# Mutating an Antibody Fv Against an ArsR Family Regulator

The target was an ArsR family transcriptional regulator from the Terrabacteria group: MSSPAPFNEELWFAIAEPSRRKIIEVLLLKGEATASRLADDVPFSRQAVSKHIAVLKRAGLVKERKTGKEVRFRLSPEGLSVAAQELSRAAMLWDERLQKIKHIAETLPQEE

The starting binder was an antibody Fv with a heavy chain (HC) and a light chain (LC): VH: EVQLVESGGGLVKPGGSLKLSCTASGFTFSKYKMSWVRQTPEKRLEWVAFIVNDGSFKYYPDTVKGRFTISRDNAENTLYLQMSSLKSEDTAIYYCARIKDSAIDYWGLGTTLTVSS VL: DIQMTQSPSSLSASLGGRVTITCKASQDVDDSLAWYQHKPGKGPRLLIHYADKLQPGIPSRFSGSGSGRDYSFSISNLEPEDVATYYCLQIFEPQSFGAGTKLELK

Structure prediction before any mutation:
Amino acid sequence: MSSPAPFNEELWFAIAEPSRRKIIEVLLLKGEATASRLADDVPFSRQAVSKHIAVLKRAGLVKERKTGKEVRFRLSPEGLSVAAQELSRAAMLWDERLQKIKHIAETLPQEE
Amino acid sequence: EVQLVESGGGLVKPGGSLKLSCTASGFTFSKYKMSWVRQTPEKRLEWVAFIVNDGSFKYYPDTVKGRFTISRDNAENTLYLQMSSLKSEDTAIYYCARIKDSAIDYWGLGTTLTVSS
Amino acid sequence: DIQMTQSPSSLSASLGGRVTITCKASQDVDDSLAWYQHKPGKGPRLLIHYADKLQPGIPSRFSGSGSGRDYSFSISNLEPEDVATYYCLQIFEPQSFGAGTKLELK
Repeated sequence: MSSPAPFNEELWFAIAEPSRRKIIEVLLLKGEATASRLADDVPFSRQAVSKHIAVLKRAGLVKERKTGKEVRFRLSPEGLSVAAQELSRAAMLWDERLQKIKHIAETLPQEE
Repeated sequence: EVQLVESGGGLVKPGGSLKLSCTASGFTFSKYKMSWVRQTPEKRLEWVAFIVNDGSFKYYPDTVKGRFTISRDNAENTLYLQMSSLKSEDTAIYYCARIKDSAIDYWGLGTTLTVSS
Repeated sequence: DIQMTQSPSSLSASLGGRVTITCKASQDVDDSLAWYQHKPGKGPRLLIHYADKLQPGIPSRFSGSGSGRDYSFSISNLEPEDVATYYCLQIFEPQSFGAGTKLELK
């Protein structure tokens, strides 16, 4: 491969916001919940929770399940796995960059 | 009939510690999220701590994170703010605040903290 | 963090008059905005929640309006008891306050 694949922009955007990370923490600890129930555990409005949930859903980090008229949300194990893979890939690409820098430095002409 | 009564304010030297209390009455305390909000000498209002109804989650702005700890005792209907490493910019009137539908629907009368040499 | 810009910082108005105070948020707060009255020696009092919902027990001469990032608060038929400092609060995430508006009577 002549160049690495681009990072998942939706994933990085989704986890960059501290408020969305707080929602992830609540879901990790409490499991499945409605937006209304999540709002009880964070310092933001239900409107803000709903907007953040939509972003997390679009990024594949949260899944919804309908039960009658209720919509419940949970973390996606598949989405979390993708996020872990993205972080691992970033670490691997950084190591490769450091090895290239090291190689260049070690092969500079001796008069230098 | 909702009442929130703060206490524990006073004069403290920089670097010192102080614990504020707020006694709640007239409602089922354990059903409500609570907050501490301060008013600076410049008359600005700033939230400083937030705690959910069962105490399982606590939140702070960066200005006080690591120095302030909010806690609650639902059996005693009491909210606390433990403050340490106090700075002159922490000088303020501190209000106990009840949260309903994400708004503050009741405030206490406030207790004054002065941080001065 | 959501920044709240409240204008003006102070007002003088006559009894029976009308005043308007504005708050502009740095981002859309989806009507998650409240207005408070604060008098010395007392805790603030909630007047308006969700941009335009009058709190029970608050006189109808207080009103709120706006959407998105731009919100207004008005007092009509000003009375002596209205002398106070007024604050907006965005409650979208987390909480941040306007700088306040001190209202005085001429």

Binder residues carry the label HC or LC, and unlabelled residues belong to the target. Numbering is sequential along each chain. All structures and outcomes came from computation, with no experimental measurement.

The site centered on the target loop from Val42 to Ser45 and the surrounding helices. HC Phe57 lay against Val26, Leu29, Lys30 and Asp41, while HC Lys33 and HC Tyr59 hydrogen-bonded to the backbone around the start of the loop. CDR-L3 held the backbone of Ser45 and reached Ser19 and His52.

## Variant 1: HC Ser102Asp / LC Phe92Leu

HC Ser102Asp / LC Phe92Leu scored about level with the starting design, which remained the running best. The CDR-H3 aspartate added a hydrogen bond to the Arg46 backbone, and CDR-L1 gained hydrogen bonds to Gln47. The smaller leucine in CDR-L3 no longer reached Lys51, so gains and losses may have cancelled.

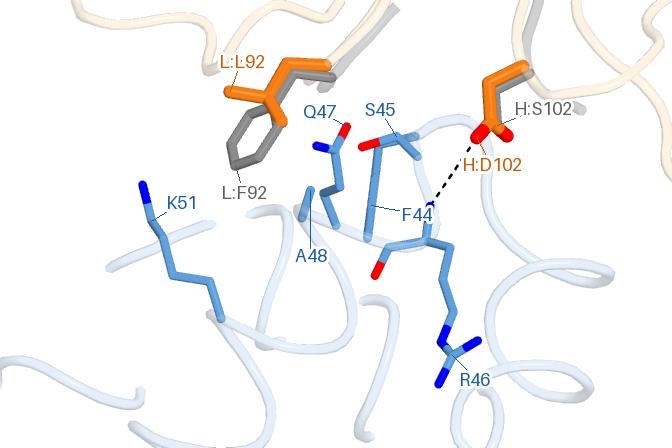
LC Phe92Leu and HC Ser102Asp, with old side chains in gray, new ones in orange, and target residues including Ser45, Arg46 and Lys51 in blue. Dashes in these pictures mark polar contacts in a single prediction; a bond that most other predictions lack is treated as absent in the text.

## Variant 2: LC Val29Ile / LC Ser32Asn

LC Val29Ile / LC Ser32Asn was far superior by the score and became the running best. Both positions are in CDR-L1. Before and after, LC residue 29 had no stable contact with the target, and LC residue 32 only grazed Ser45 and Gln47. The contacts did not explain the gain, and neither mutation was tested alone.

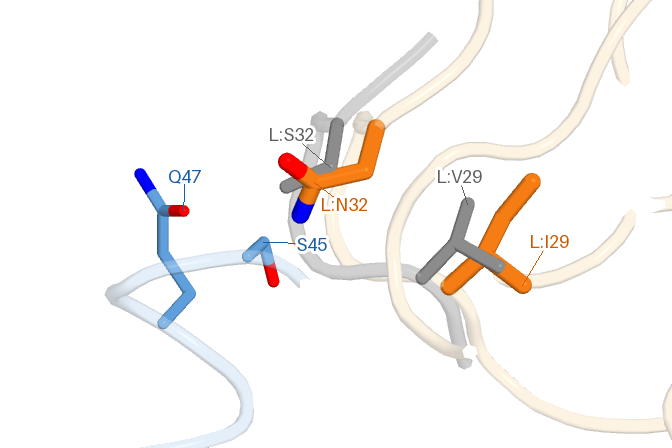
LC Ser32Asn and LC Val29Ile with target Ser45 and Gln47.

## Variant 3: LC Asn32Asp / LC Ile91Gln

By the score, LC Asn32Asp / LC Ile91Gln was inferior to the running best. Both new residues hydrogen-bonded to Ser45, but LC Phe92 lost its own bonds to that serine and its contact with Gln47. The new bonds seem to have displaced a more favorable arrangement.

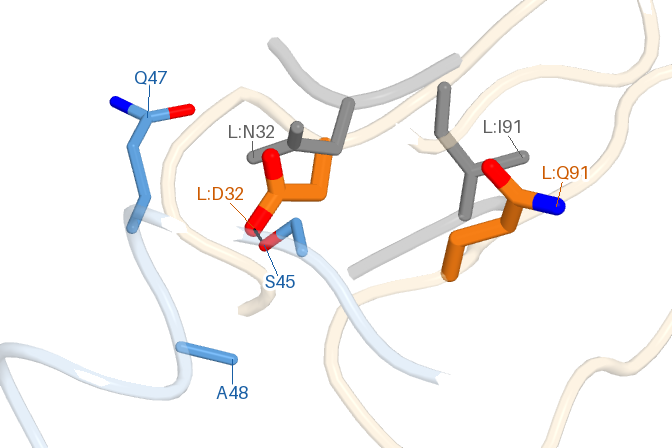
LC Asn32Asp and LC Ile91Gln near target Ser45, Gln47 and Ala48.

## Variant 4: HC Tyr59Phe / LC Asn32Leu

HC Tyr59Phe / LC Asn32Leu proved far inferior. In CDR-H2, the phenylalanine ring still lay against Lys22, Asp41, Val42 and Pro43, but without the hydroxyl it lost the hydrogen bond to the Asp41 backbone. LC Leu32 contacted Gln47, and LC Pro94 came away from Phe44. The missing bond was a plausible cause, though the leucine could also have contributed.

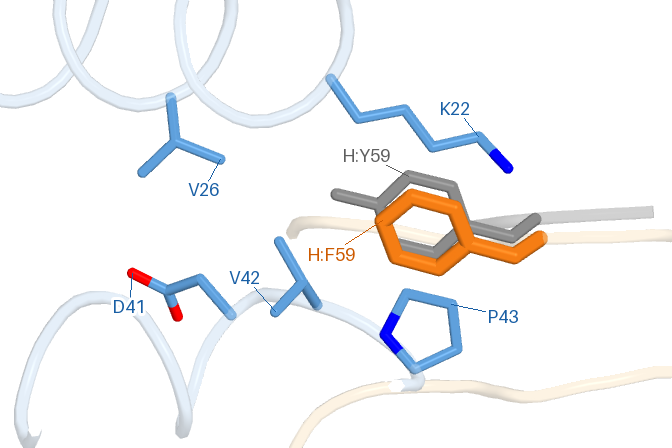
HC Tyr59Phe among target Lys22, Asp41, Val42 and Pro43.

## Variant 5: HC Phe57Ala / LC Asn32Ser

Combining HC Phe57Ala with LC Asn32Ser gave a far inferior score. Alanine in CDR-H2 gave up the ring's contacts with Val26, Leu29, Lys30 and Asp41, and the restored LC serine made no lasting contact. Uncovering the hydrophobic helix face probably mattered, but its cost could not be separated from that of the reversion.

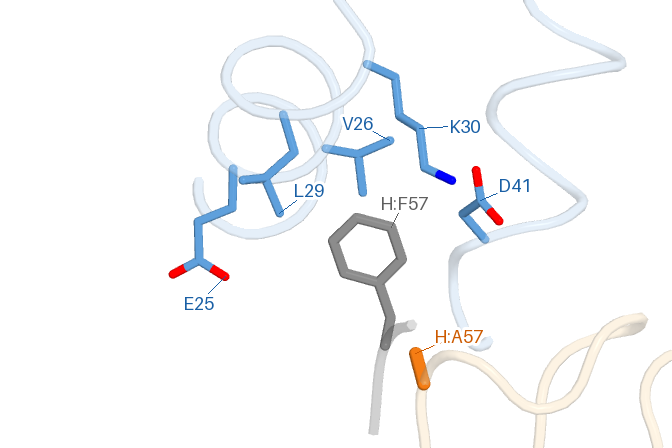
HC Phe57Ala facing target Val26, Leu29, Lys30 and Asp41.

## Variant 6: HC Phe57Trp / HC Tyr59Glu

The score rated HC Phe57Trp / HC Tyr59Glu far inferior. The binder could not be placed reliably on the target, so its new contacts were unknown. Tryptophan may have been too bulky for the helix face, or glutamate may have been unwelcome beside the negative charge of Asp41.

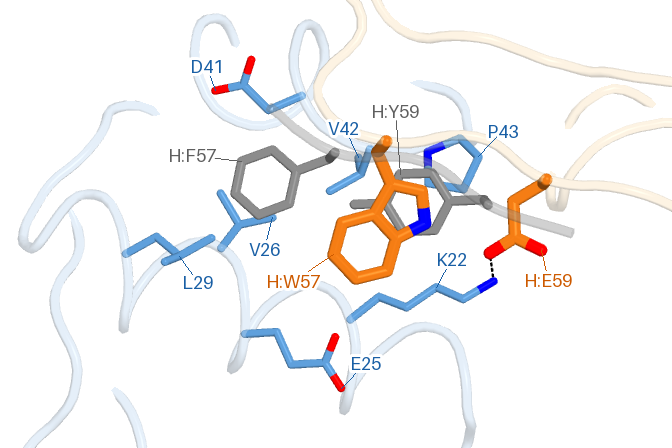
HC Phe57Trp and HC Tyr59Glu with target Lys22, Val26, Leu29 and Asp41.

## Variant 7: HC Phe50Leu

The single mutation HC Phe50Leu was inferior by the score. This CDR-H2 ring had covered Val42 and Pro43, whereas leucine reached only Pro43. HC Asp54 gained a salt bridge and HC Ser56 a hydrogen bond with Lys30, but HC Asp54 also approached the like-charged Asp41. Reduced nonpolar contact and that repulsion may have outweighed the polar gains.

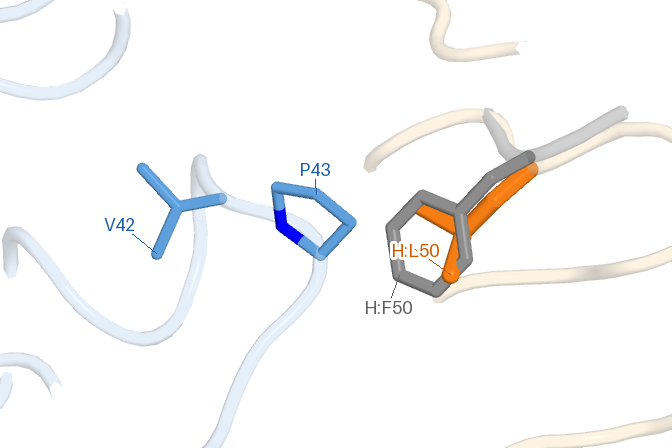
HC Phe50Leu beside target Val42 and Pro43.

## Variant 8: HC Phe57Asn

On its own, HC Phe57Asn was far inferior to the running best. Asparagine formed a hydrogen bond to the Asp41 backbone but abandoned Val26, Leu29 and Lys30. This variant isolated the position, and it suggested that a small polar group could not replace a ring buried against the helix.

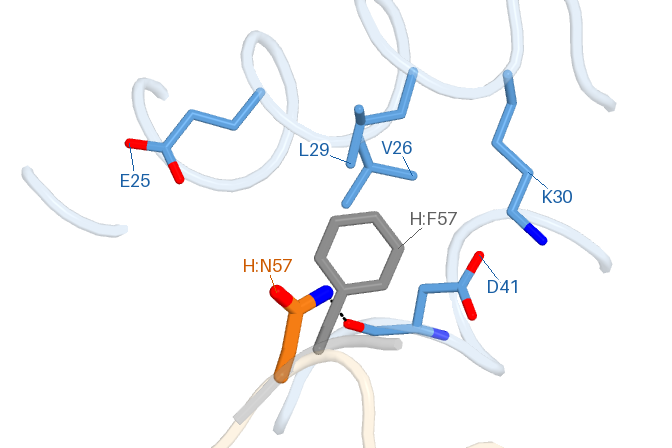
HC Phe57Asn near target Val26, Leu29, Lys30 and Asp41.

## Variant 9: HC Phe57Glu / LC Glu93Asp

HC Phe57Glu / LC Glu93Asp came out far inferior. No trustworthy model of the complex emerged, so it was unclear whether the shorter CDR-L3 acid kept its hydrogen bonds to Ser19 and His52. A charge in place of the ring facing Val26 and Leu29 was the likelier problem.

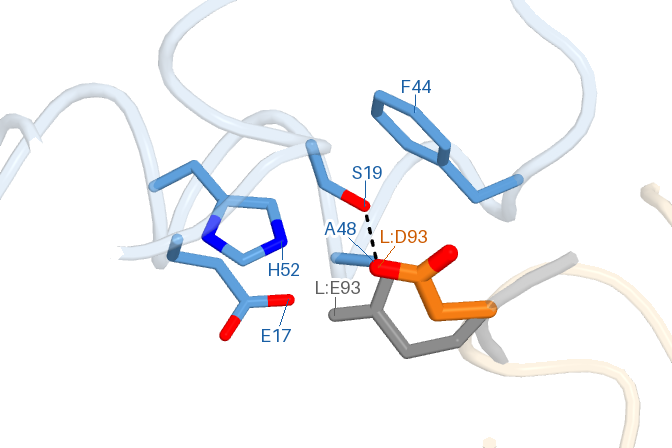
LC Glu93Asp with target Glu17, Ser19, Phe44 and His52.

## Variant 10: LC Pro94Tyr

LC Pro94Tyr was superior by the score and was carried forward into the running best. Proline at this CDR-L3 position had contacted only Phe44. Tyrosine lay against both Pro43 and Phe44 and formed a backbone-to-backbone hydrogen bond with Pro43. Proline lacks a backbone NH, so the gain plausibly came from a new donor as well as a larger side chain.

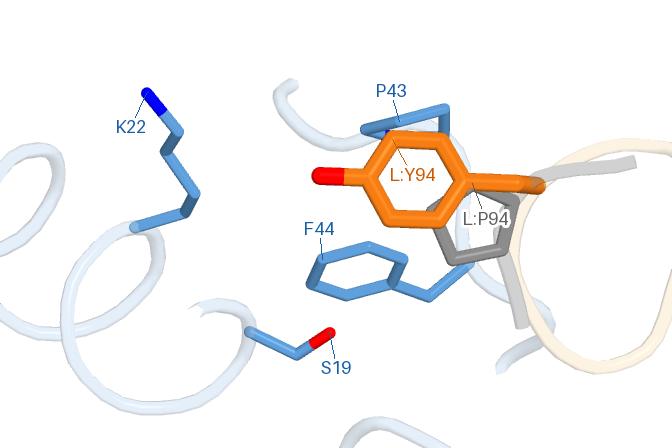
LC Pro94Tyr beside target Pro43 and Phe44.

## Variant 11: LC Ile91Val / LC Gln95His

A superior score made LC Ile91Val / LC Gln95His the running best. Within CDR-L3, valine merely brushed Ser45, as isoleucine had, and LC residue 95 had no consistent target contact in either form. Elsewhere, HC Ser56 gained a hydrogen bond to Lys30 and HC Ser102 met Ser45, while HC Phe50 lost Val42. The benefit may have been indirect and could not be assigned to either mutation.

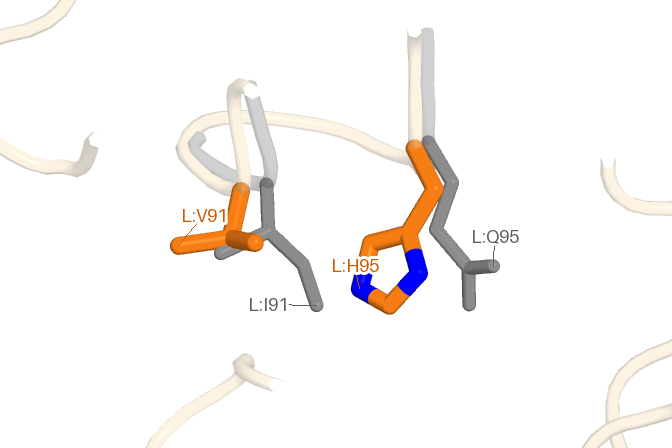
LC Ile91Val and LC Gln95His, with no target residue close enough to be drawn.

## Variant 12: HC Lys33Arg / HC Ser102Phe

HC Lys33Arg / HC Ser102Phe left the score essentially unchanged and was not kept. In CDR-H1, arginine reproduced lysine's hydrogen bonds to the backbones of Ala39 and Val42 and its contact with Asp40. The phenylalanine spread beyond Ser45 to Ala39, Phe44 and Arg46. However, HC Asp54 and HC Ser56 lost their bonds to Lys30, perhaps offsetting the added surface.

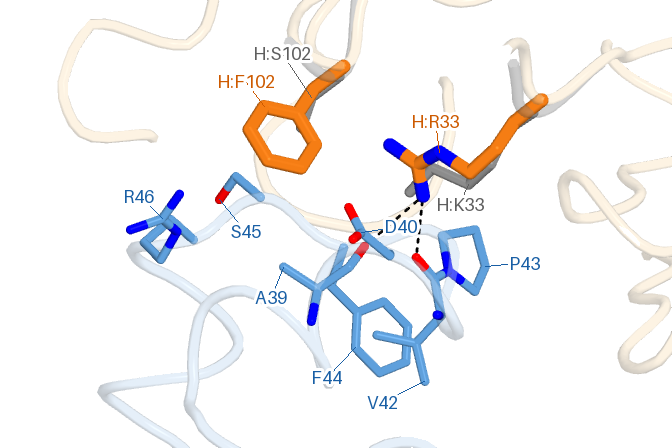
HC Lys33Arg and HC Ser102Phe along target Ala39, Asp40 and Val42 through Arg46.

## Variant 13: HC Phe57Glu / LC Tyr94Lys

With HC Phe57Glu / LC Tyr94Lys, the design was far inferior by the score. The glutamate left the Val26 and Leu29 patch for a salt bridge with Lys22. The lysine kept the backbone bond to Pro43 but lost the tyrosine's packing against Pro43 and Phe44. A new salt bridge apparently could not repay the loss of both aromatic rings.

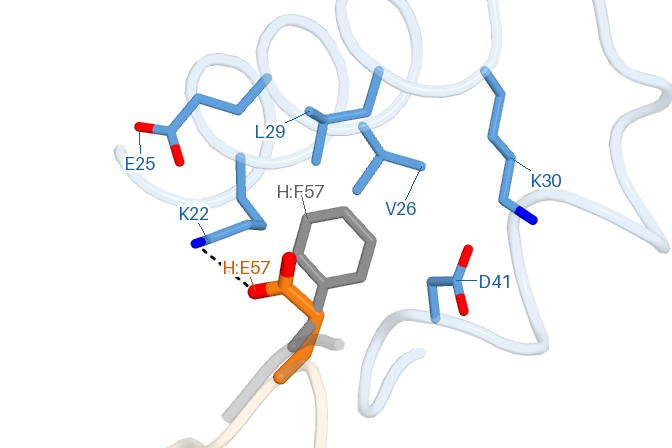
HC Phe57Glu with target Lys22, Val26, Leu29 and Lys30.

## Variant 14: LC Phe92Asp / LC Glu93Asp

LC Phe92Asp / LC Glu93Asp was inferior to the running best. LC Asp93 preserved the glutamate's contacts. LC Asp92 still bonded to Ser45 and gained a salt bridge with Lys51, but it no longer covered Gln47 and Ala48. The HC bonds to Lys30 also disappeared. Exposed salt bridges compete with water, which may explain why the exchange did not pay.

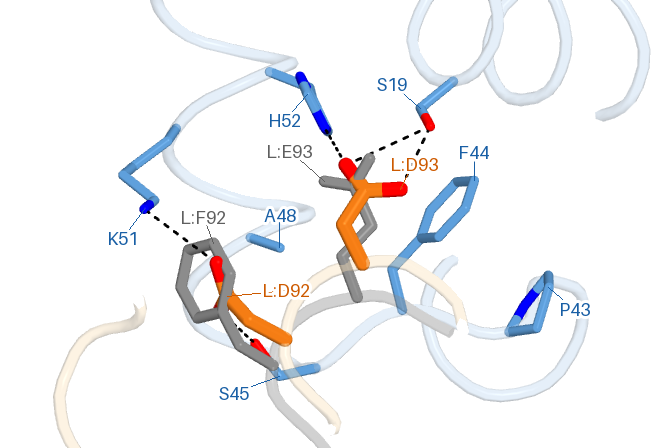
LC Glu93Asp and LC Phe92Asp near target Ser19, Ser45, Lys51 and His52.

## Variant 15: HC Phe50Val / HC Tyr59Arg

The score for HC Phe50Val / HC Tyr59Arg was far inferior. Valine still touched Pro43, but arginine lay against Pro18, giving up all of the tyrosine's contacts, including the hydrogen bond to the Asp41 backbone. Neighboring HC contacts shifted too, suggesting that the binder had settled differently on the loop.

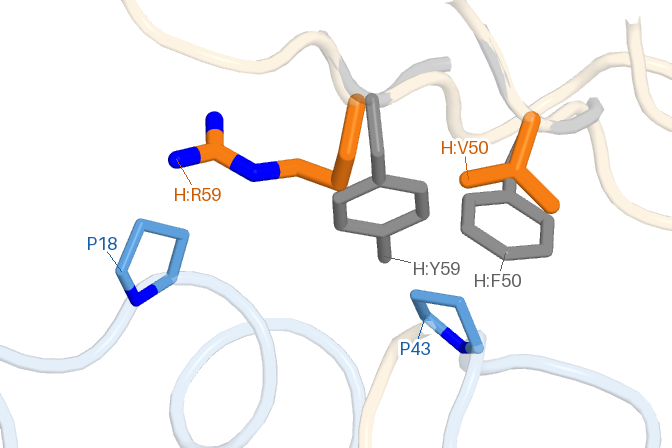
HC Tyr59Arg and HC Phe50Val with target Pro18 and Pro43, the old binder overlaid on the new pose.

## Variant 16: LC Val91Pro

LC Val91Pro was comparable by the score, so the running best stood. Valine had only skimmed Ser45, and proline made similarly faint contact with Phe44 and Ser45. The HC bonds to Lys30 were lost at no clear cost, which suggested that they contributed little.

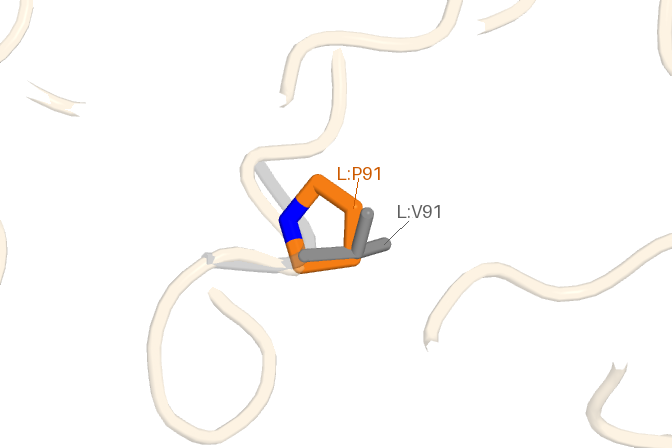
LC Val91Pro, with no target residue near enough to be shown.

## The overall best design

Variant 11 was the overall best, far superior to the start by the score and with a confidently predicted interface. Its HC was unchanged, and its LC carried Val29Ile / Ser32Asn / Ile91Val / Pro94Tyr / Gln95His.

Final sequence: VH: EVQLVESGGGLVKPGGSLKLSCTASGFTFSKYKMSWVRQTPEKRLEWVAFIVNDGSFKYYPDTVKGRFTISRDNAENTLYLQMSSLKSEDTAIYYCARIKDSAIDYWGLGTTLTVSS VL: DIQMTQSPSSLSASLGGRVTITCKASQDIDDNLAWYQHKPGKGPRLLIHYADKLQPGIPSRFSGSGSGRDYSFSISNLEPEDVATYYCLQVFEYHSFGAGTKLELK

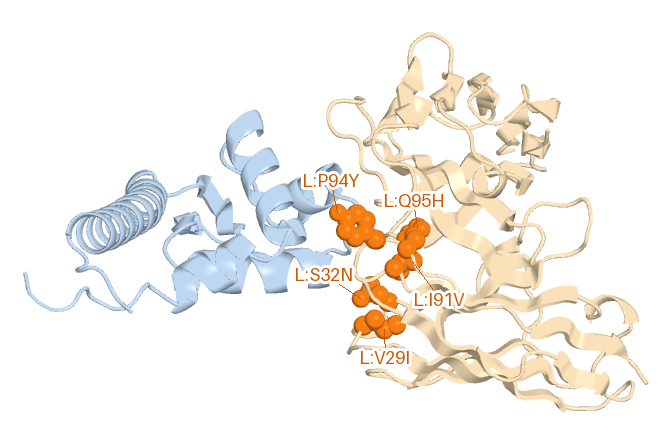
The final complex, with the target in pale blue, the binder in pale orange and the side chains that differ from the start as orange spheres.

## What this target wants from a binder

The predictions favored aromatic side chains on the target's nonpolar surfaces: HC Phe57 on Val26 and Leu29, HC Phe50 on Pro43, and LC Tyr94 on Pro43 and Phe44. Single mutations supported each of these. Paired mutations also pointed to HC Tyr59, with its hydroxyl bonded to the Asp41 backbone.

The favored designs held the loop's backbone through a basic side chain at HC position 33 and through the main chain of LC positions 92 and 94. A hydrophobic side chain appeared to suit LC position 92, while LC Glu93 bonded to Ser19 and His52. The pairs LC Ile29 / LC Asn32 and LC Val91 / LC His95 improved predicted binding despite little direct contact.

The predictions argued against small or polar residues at HC position 57, replacing HC Tyr59, shrinking HC Phe50, and disturbing the bonds between LC Phe92 and Ser45. Trading an aromatic contact for an extra hydrogen bond or salt bridge never improved the score.